Interviewer: The target is dihydroneopterin aldolase from Bacteroidota, with this sequence: MLTVHLKAIRCIAHHGIFTEEKILGNEYEVDIYIQCTTKTGIIQHLSETIDYATVYQLLQERMKKPTPLLETIASDFSYMILQHFPLANSIRFSIHKMHPPIEGLVGQVGVIFELDRSQLNH

The starting minibinder is: GRSIRQILRVLYSMKRFYGRQVQASYREIRRLGWHSRAAAGHRSKLRAYQESHRKAKALIAEYEAKLAAQ

Here is the predicted structure of the unmutated complex.
């Protein structure tokens, strides 16, 4: 069992429901963990794993589409990853606003979404 | 709904945040070399932070005018 991960990815995007979020954007931190089944032995070829450069490119493209709810981003990205990578058995996707527009809140807000291939209803 | 004063307080906070990120990005680019491949991601972020900072200043001015008109 192999887990490919992209950790602490920082990007600016214009998600959210408030006007200042849509205009100014927010900084987000994303963590992605993709669990895949591998053959026994040493993994030597890209076809035997998940290409994290492709995962990052797909994330960049997704984050360019302003979306009101982080839950929507987390869920539709997770479905897309499992559909794009047949080797992927599950994904854990985490996205946080680094500076949420909530007066008085010191900290971050975000969501974690988990999806297993068995949930793809085909 | 949120009051004009509540919105302004959030906008001031966001402007300060983007201002700090601009300075941090300049520092990293200087450390790595202005045109280095290692600095490319920081140069891209710097442009985005500068744009957000400018937009925050413009929105603040708009809402301050609205507040003064009350």
């Amino acid at each position: 069992m192999l887990t490919v991960h992209l950790k602490a990815i920082r990007c600016i995007a214009h998600h959210g429901i408030f006007t200042e979020e849509k205009i100014l954007g927010n900084e987000y931190e994303v963590d992605i963990y993709i669990q895949c089944t591998t053959k026994t032995g040493i993994i030597q070829h890209l076809s035997e794993t998940i290409d994290y450069a492709t995962v990052y490119q797909l994330l960049q493209e997704r984050m360019k589409k302003p979306t009101p709810l982080l839950e929507t981003i987390a869920s539709d990205f997770s479905y897309m990853i499992l559909q794009h990578f047949p080797l992927a058995n599950s994904i854990r996707f985490s996205i946080h606003k680094m500076h949420p527009p909530i007066e008085g809140l010191v900290g971050q807000v975000g969501v974690i979404f988990e999806l297993d291939r068995s949930q793809l209803n085909h | 709904g949120r009051s004009i004063r509540q919105i302004l307080r959030v906008l001031y906070s966001m402007k300060r945040f983007y201002g700090r990120q601009v300075q941090a990005s300049y520092r990293e680019i200087r450390r790595l070399g202005w045109h280095s491949r290692a600095a490319a991601g920081h140069r891209s972020k710097l442009r985005a932070y500068q744009e957000s900072h400018r937009k925050a200043k413009a929105l603040i001015a708009e809402y301050e005018a609205k507040l003064a008109a009350q």

All structures and binding outcomes here are computed predictions, with no measurement behind them.

Could F17Q cost the binder some of its predicted grip on the target?

Designer: No, the predicted grip stays about as before. Binder F17, in helix 1, rests against target E27 and H99. Glutamine keeps only H99 but hydrogen-bonds to it, while binder S13 loses its own bond to that histidine and binder Y49 stops packing against target E27. The exchange seems to even out, so the starting design remains the current lead.

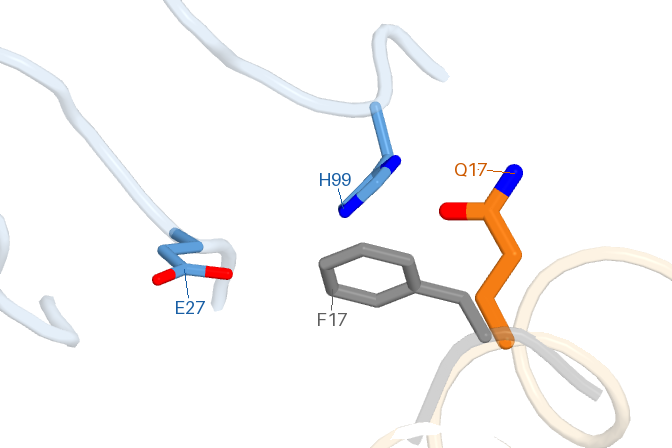
Binder change F17Q, with the old side chain in gray, the new one in orange and target E27 and H99 in blue. Here and below, any dashes link polar atoms that lie close in one sampled model; the text follows the consensus of the predictions, so the two can differ.

Interviewer: Which word fits the R2N/Y49H mutant's predicted binding, stronger or weaker?

Designer: Weaker, by the prediction. In the lead, binder loop residue R2 lies against target F18 and forms a salt bridge with target E20, while Y49 in binder helix 2 touches target I12 and E27. The mutant cannot be placed reliably, and the two effects cannot be separated.

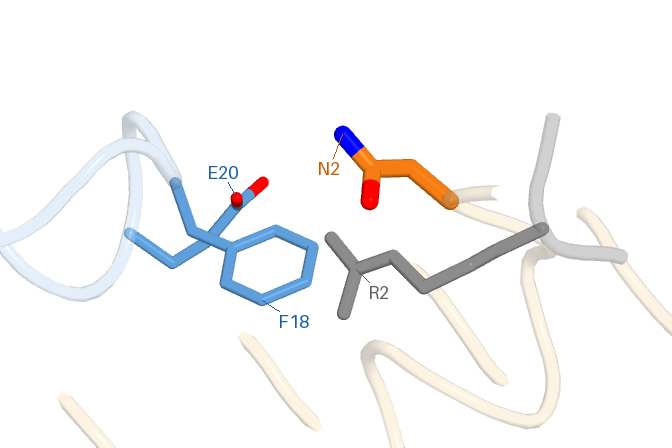
Binder change R2N beside target F18 and E20.

Interviewer: Is it true that R2H would impair recognition of the target?

Designer: True, predicted recognition is greatly impaired. No dependable bound structure emerges. Histidine is shorter than arginine and mostly uncharged, so it may neither reach target F18 well nor pair with target E20.

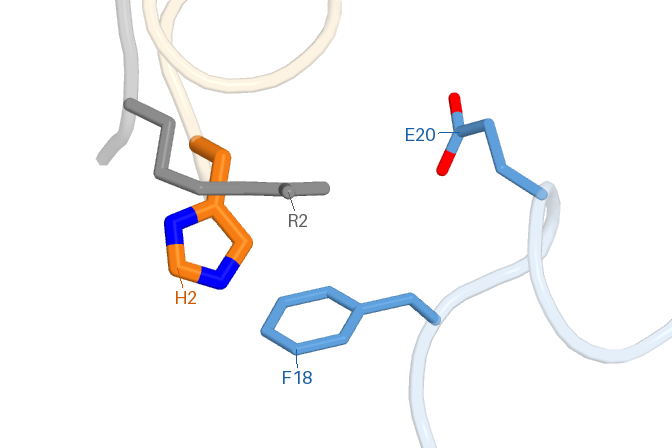
Binder change R2H beside target F18 and E20.

Interviewer: Is the R9H mutant expected to bind less or more avidly than the current lead?

Designer: About equally avidly in the prediction, so R9 stays. This arginine in binder helix 1 lies along target E103 and pairs with its charge. Histidine keeps the contact without the salt bridge, which suggests that the bridge is dispensable.

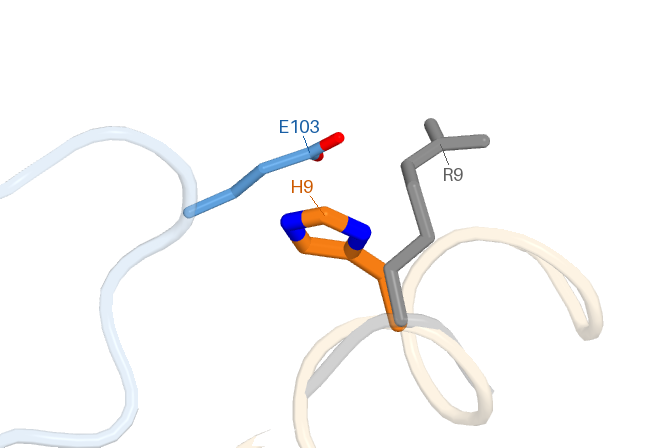
Binder change R9H beside target E103.

Interviewer: After Y49N, does predicted binding go down?

Designer: Yes, it is predicted to go down. Binder Y49 leans on target I12 and E27 and hydrogen-bonds to that glutamate. Asparagine is probably too short to do the same, though the mutant's placement is too uncertain to show it.

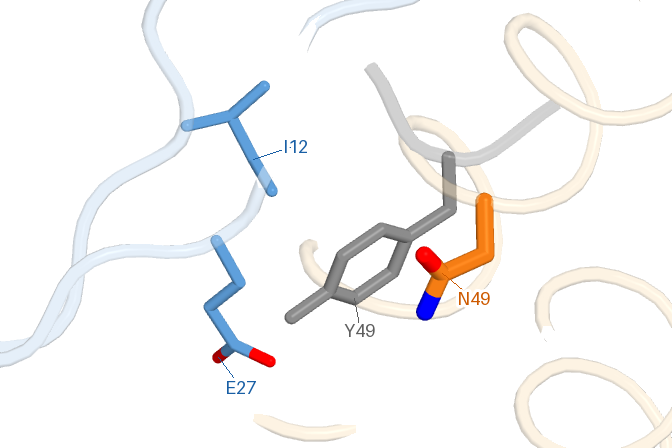
Binder change Y49N beside target I12 and E27.

Interviewer: Describe how R2M/L59I is modelled to bind compared with the current lead.

Designer: Its modelled binding is much the same, and neither change is kept. Binder M2 retains target F18 but loses the salt bridge, while I59 in helix 2 keeps target L24 and releases I23. Binder L11 replaces M14 against target E20, binder Y18 meets target L24, and binder K45 pairs with target E27. A long uncharged side chain may suffice at position 2, although these other shifts could be compensating.

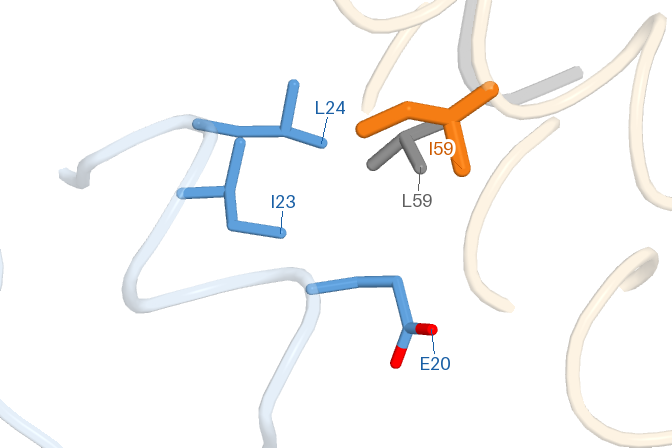
Binder change L59I beside target E20, I23 and L24.

Interviewer: Could A40E loosen the predicted grip?

Designer: No, the predicted grip hardly moves. Neither alanine nor glutamate at this spot in binder helix 2 makes lasting contact with the target, which probably explains it. A40 stays.

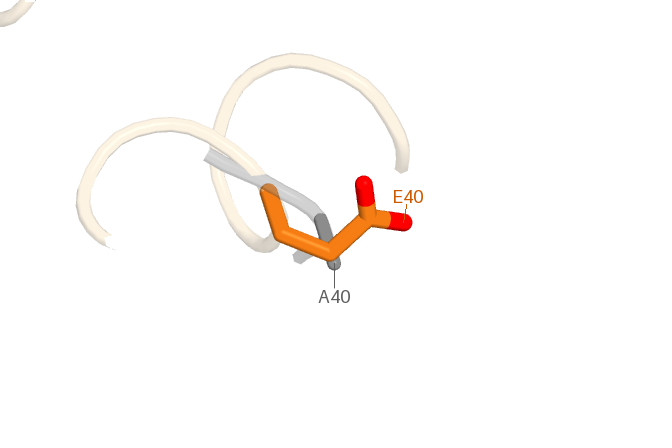
Binder change A40E, with no target residue close enough to be drawn.

Interviewer: For L11Y, is predicted binding stronger or weaker?

Designer: Neither; it is predicted to be about equal. L11 in binder helix 1 only grazes target E20 and L24. Tyrosine settles against both, and binder S13 gains a backbone hydrogen bond with target H99. The added contact brings no clear benefit, so the lead is unchanged.

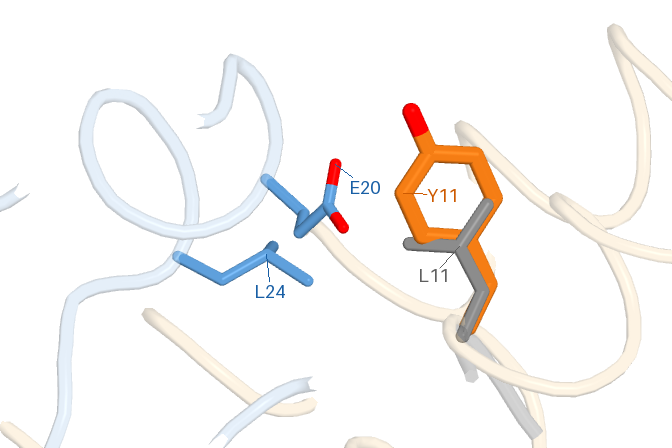
Binder change L11Y beside target E20 and L24.

Interviewer: Suppose I say S44A would impair recognition. True?

Designer: Not true; predicted recognition stays steady. Position 44 in binder helix 2 has no consistent partner on the target with either residue, so its hydroxyl seems unimportant to the interface. The lead keeps S44.

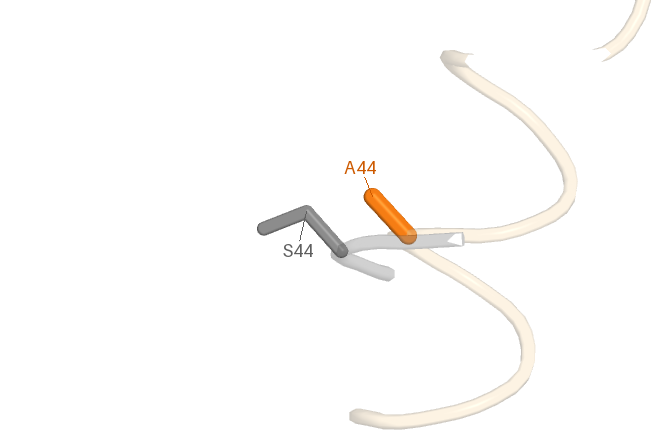
Binder change S44A, with no target residue near enough to be drawn.

Interviewer: Does the prediction have Q21K binding less or more avidly?

Designer: About equally avidly, as computed. Q21 in binder helix 1 just brushes target E27. Lysine forms a salt bridge there but also approaches the positive target R10. Attraction and repulsion may cancel, and Q21 stays.

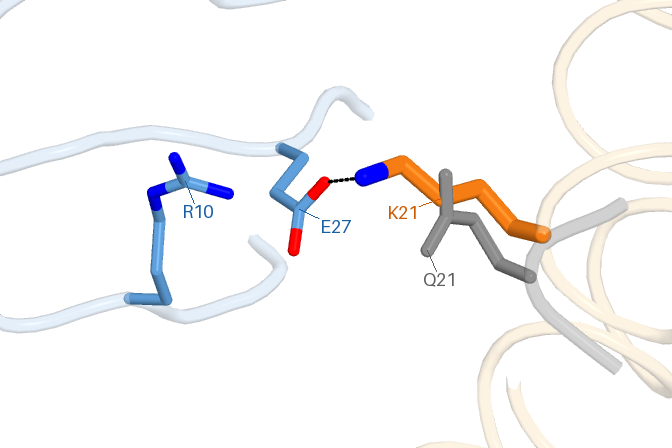
Binder change Q21K beside target R10 and E27.

Interviewer: Does modelled binding drop after Q21G/K55R?

Designer: No, modelled binding stays roughly level. Binder G21 gives up the faint contact with target E27. In binder helix 2, K55 rests on target I23, whereas arginine hydrogen-bonds to its backbone. Binder S13 also adds a backbone bond with target H99. These look like minor trades, and neither change is carried forward.

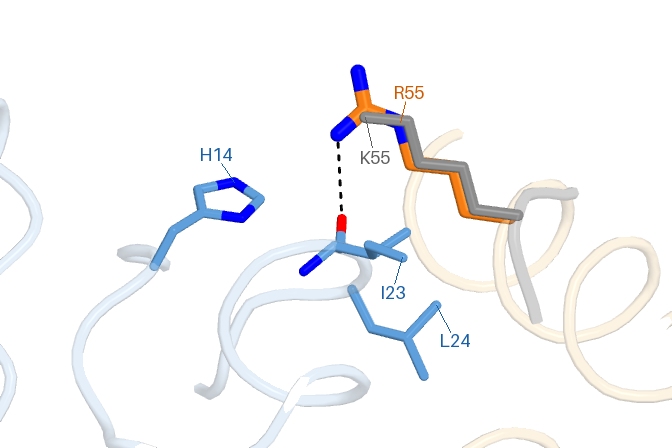
Binder change K55R beside target H14, I23 and L24.

Interviewer: How is Y49R predicted to bind compared with the current lead?

Designer: It is predicted to bind far more tightly, and becomes the current lead. Tyrosine's packing against target I12 and E27 and its hydrogen bond give way to a salt bridge with E27. Binder Y18 now covers target I12 and bonds to the backbone of E27, and binder S13 gains a backbone bond with target H99. A long, positive side chain apparently suits this acidic spot, despite the like charge of target R10 nearby.

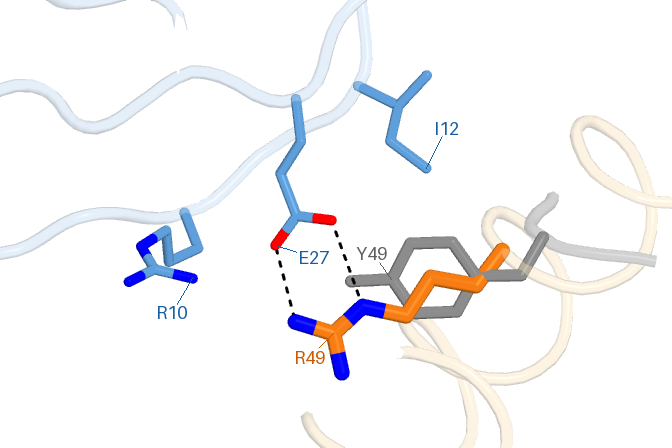
Binder change Y49R beside target R10, I12 and E27.

Interviewer: Could Y18L/L59H cost some of the modelled grip?

Designer: Yes, the modelled grip loosens. Y18 in binder helix 1 touches target I12 and bonds to the backbone of target G25 and E27; leucine holds none of these. Binder L59 spans target E20, I23 and L24, while histidine keeps only I23. Binder F17 picks up target M98, seemingly too little to compensate. Either change could be responsible, and both are dropped.

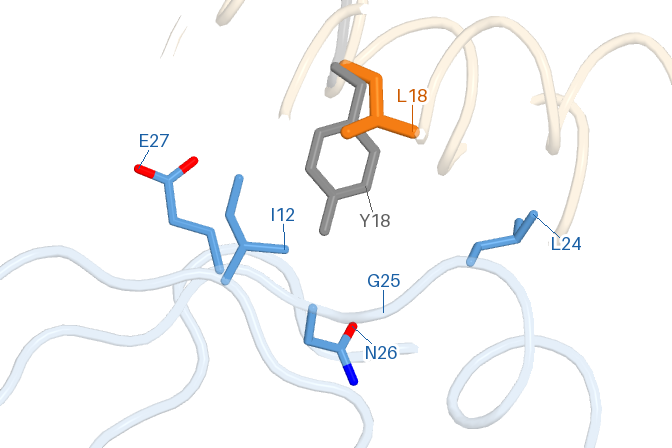
Binder change Y18L beside target I12, L24, G25, N26 and E27.

Interviewer: Pick the word for L11I's predicted binding: stronger or weaker?

Designer: Stronger in the prediction, so L11I joins Y49R in the current lead. Like leucine, binder I11 only skims target E20 and L24. The contacts do not explain the gain.

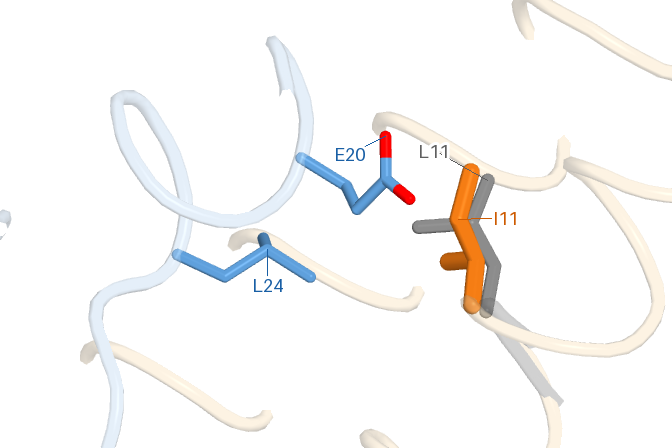
Binder change L11I beside target E20 and L24.

Interviewer: R2A would impair recognition: true or not?

Designer: True, predicted recognition suffers badly, and R2 stays. There is no trustworthy bound arrangement to inspect. Alanine's lone methyl group presumably replaces neither arginine's contact with target F18 nor its salt bridge to target E20, again pointing to a need for length.

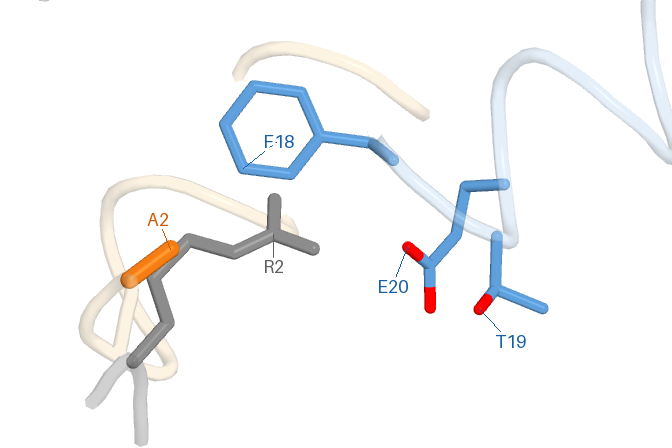
Binder change R2A beside target F18, T19 and E20.

Interviewer: Is Y18F/K45L expected to bind less or more avidly than the current lead?

Designer: More avidly, by the prediction, and both changes enter the lead. Binder F18 keeps its ring on target I12, though tyrosine's bonds to the target backbone are gone. In binder helix 2, K45 scarcely reaches target R10, whereas leucine nestles against it. Binder Q21 now touches and hydrogen-bonds to target E27, and binder A48 meets target I12. Removing a positive charge beside target R10 may help, but neither change can be credited alone.

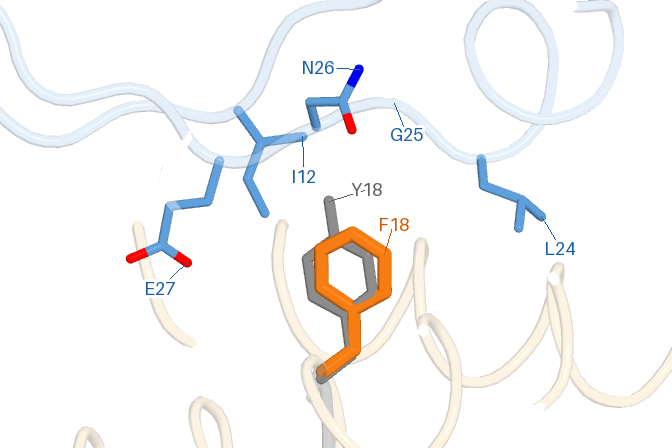
Binder change Y18F beside target I12, L24, G25, N26 and E27.

Interviewer: After R9Y/L45E, does computed binding go down?

Designer: Yes, computed binding falls sharply, so the lead stands. Binder Y9 touches target E103 without a salt bridge, while binder E45 forms one with target R10. Binder F17 loses target M98, and binder F18 and R49 both leave target I12. That lost packing may outweigh the new charge pair, though which change causes it is unclear.

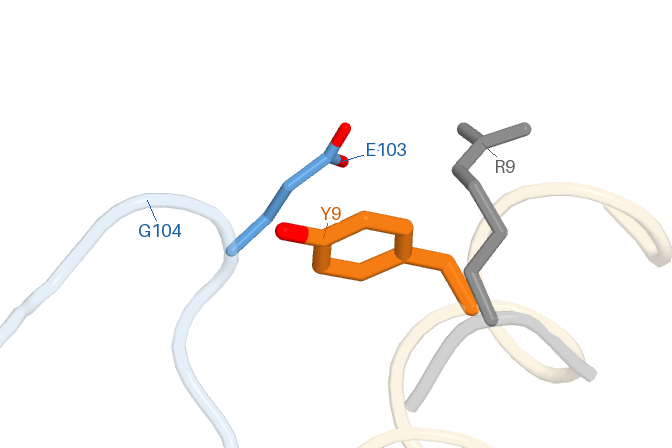
Binder change R9Y beside target E103 and G104.

Interviewer: Describe the F17T mutant's predicted binding relative to the current lead.

Designer: It is predicted to bind more weakly, so F17 stays. The binder's ring covers target E27, M98 and H99, but threonine reaches only H99. Binder S13 loses its bonds to that histidine, and binder R9 stops packing against target E103. New contacts from binder M14, F18 and Q21 to target P101, L24 and H99, respectively, appear insufficient. Since glutamine is tolerated in the starting design, threonine may be too short, although the surroundings differ too.

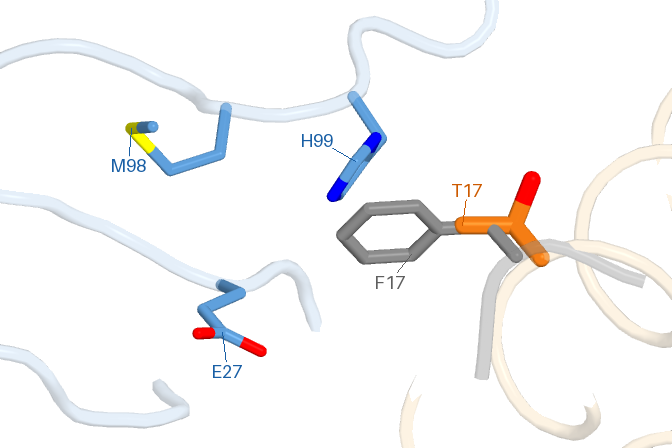
Binder change F17T beside target E27, M98 and H99.

Interviewer: Could R49P/A56G cost the binder some predicted grip?

Designer: Yes, the predicted grip loosens greatly. Binder P49 still touches target I12 but has no salt bridge to E27, and binder G56 hardly reaches target L24, where alanine sits snugly. Binder F18 gains target G25 and N26, while binder F17 and Q21 lose their packing against target M98 and E27, respectively. Proline and glycine both tend to destabilize helices, so either could also disturb helix 2.

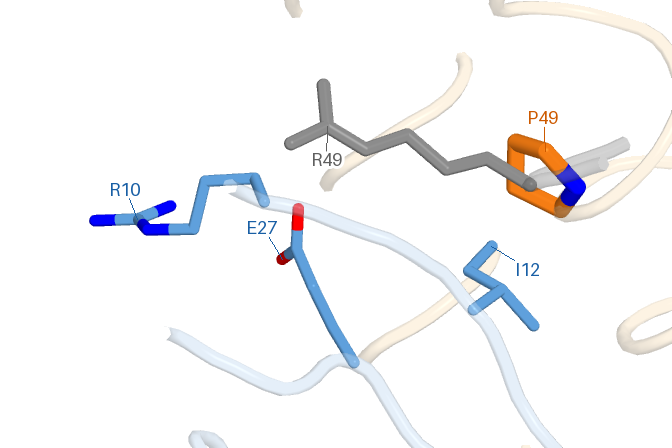
Binder change R49P beside target R10, I12 and E27.

Interviewer: Which design ranks best overall?

Designer: The L11I/Y18F/K45L/Y49R mutant, which is predicted to bind far better than the start and has a confidently modelled interface. Its sequence is: GRSIRQILRVIYSMKRFFGRQVQASYREIRRLGWHSRAAAGHRSLLRARQESHRKAKALIAEYEAKLAAQ

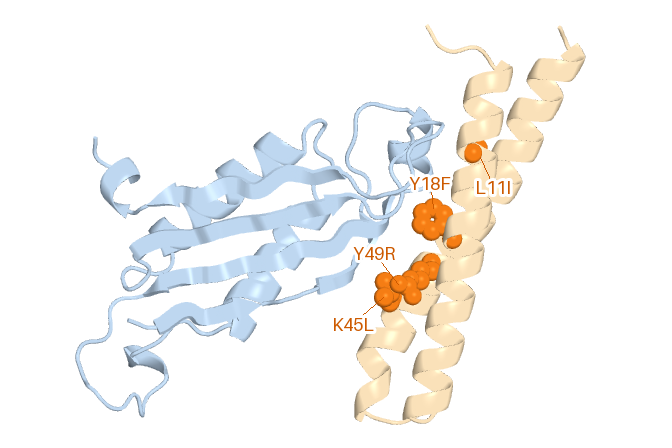
The whole final complex, with the target in pale blue, the binder in pale orange and side chains that differ from the start as orange spheres.

Interviewer: What does this target want from a binder?

Designer: The predictions favor arginine at binder position 49 to pair with target E27, and a long side chain at position 2 to reach target F18, with arginine also pairing with target E20. They favor an aromatic ring at binder 18 against target I12, phenylalanine over threonine at binder 17 beside target M98 and H99, and isoleucine at binder 11, for reasons unclear. Leucine at binder 45, against target R10, is favored together with binder F18.

Around these, the best model has binder M14, A56 and L59 making nonpolar contact with target L24, while binder S52 bonds to its backbone and binder S13 to target H99.

The predictions argue against short residues at binder 2 or 49 and, from paired changes only, against Y18L/L59H, R9Y/L45E and putting proline and glycine into helix 2. An extra salt bridge alone promises little, especially when it comes with a like charge nearby or with lost packing around target I12; Y49R seems to overcome its like charge while neighbouring contacts improve with it.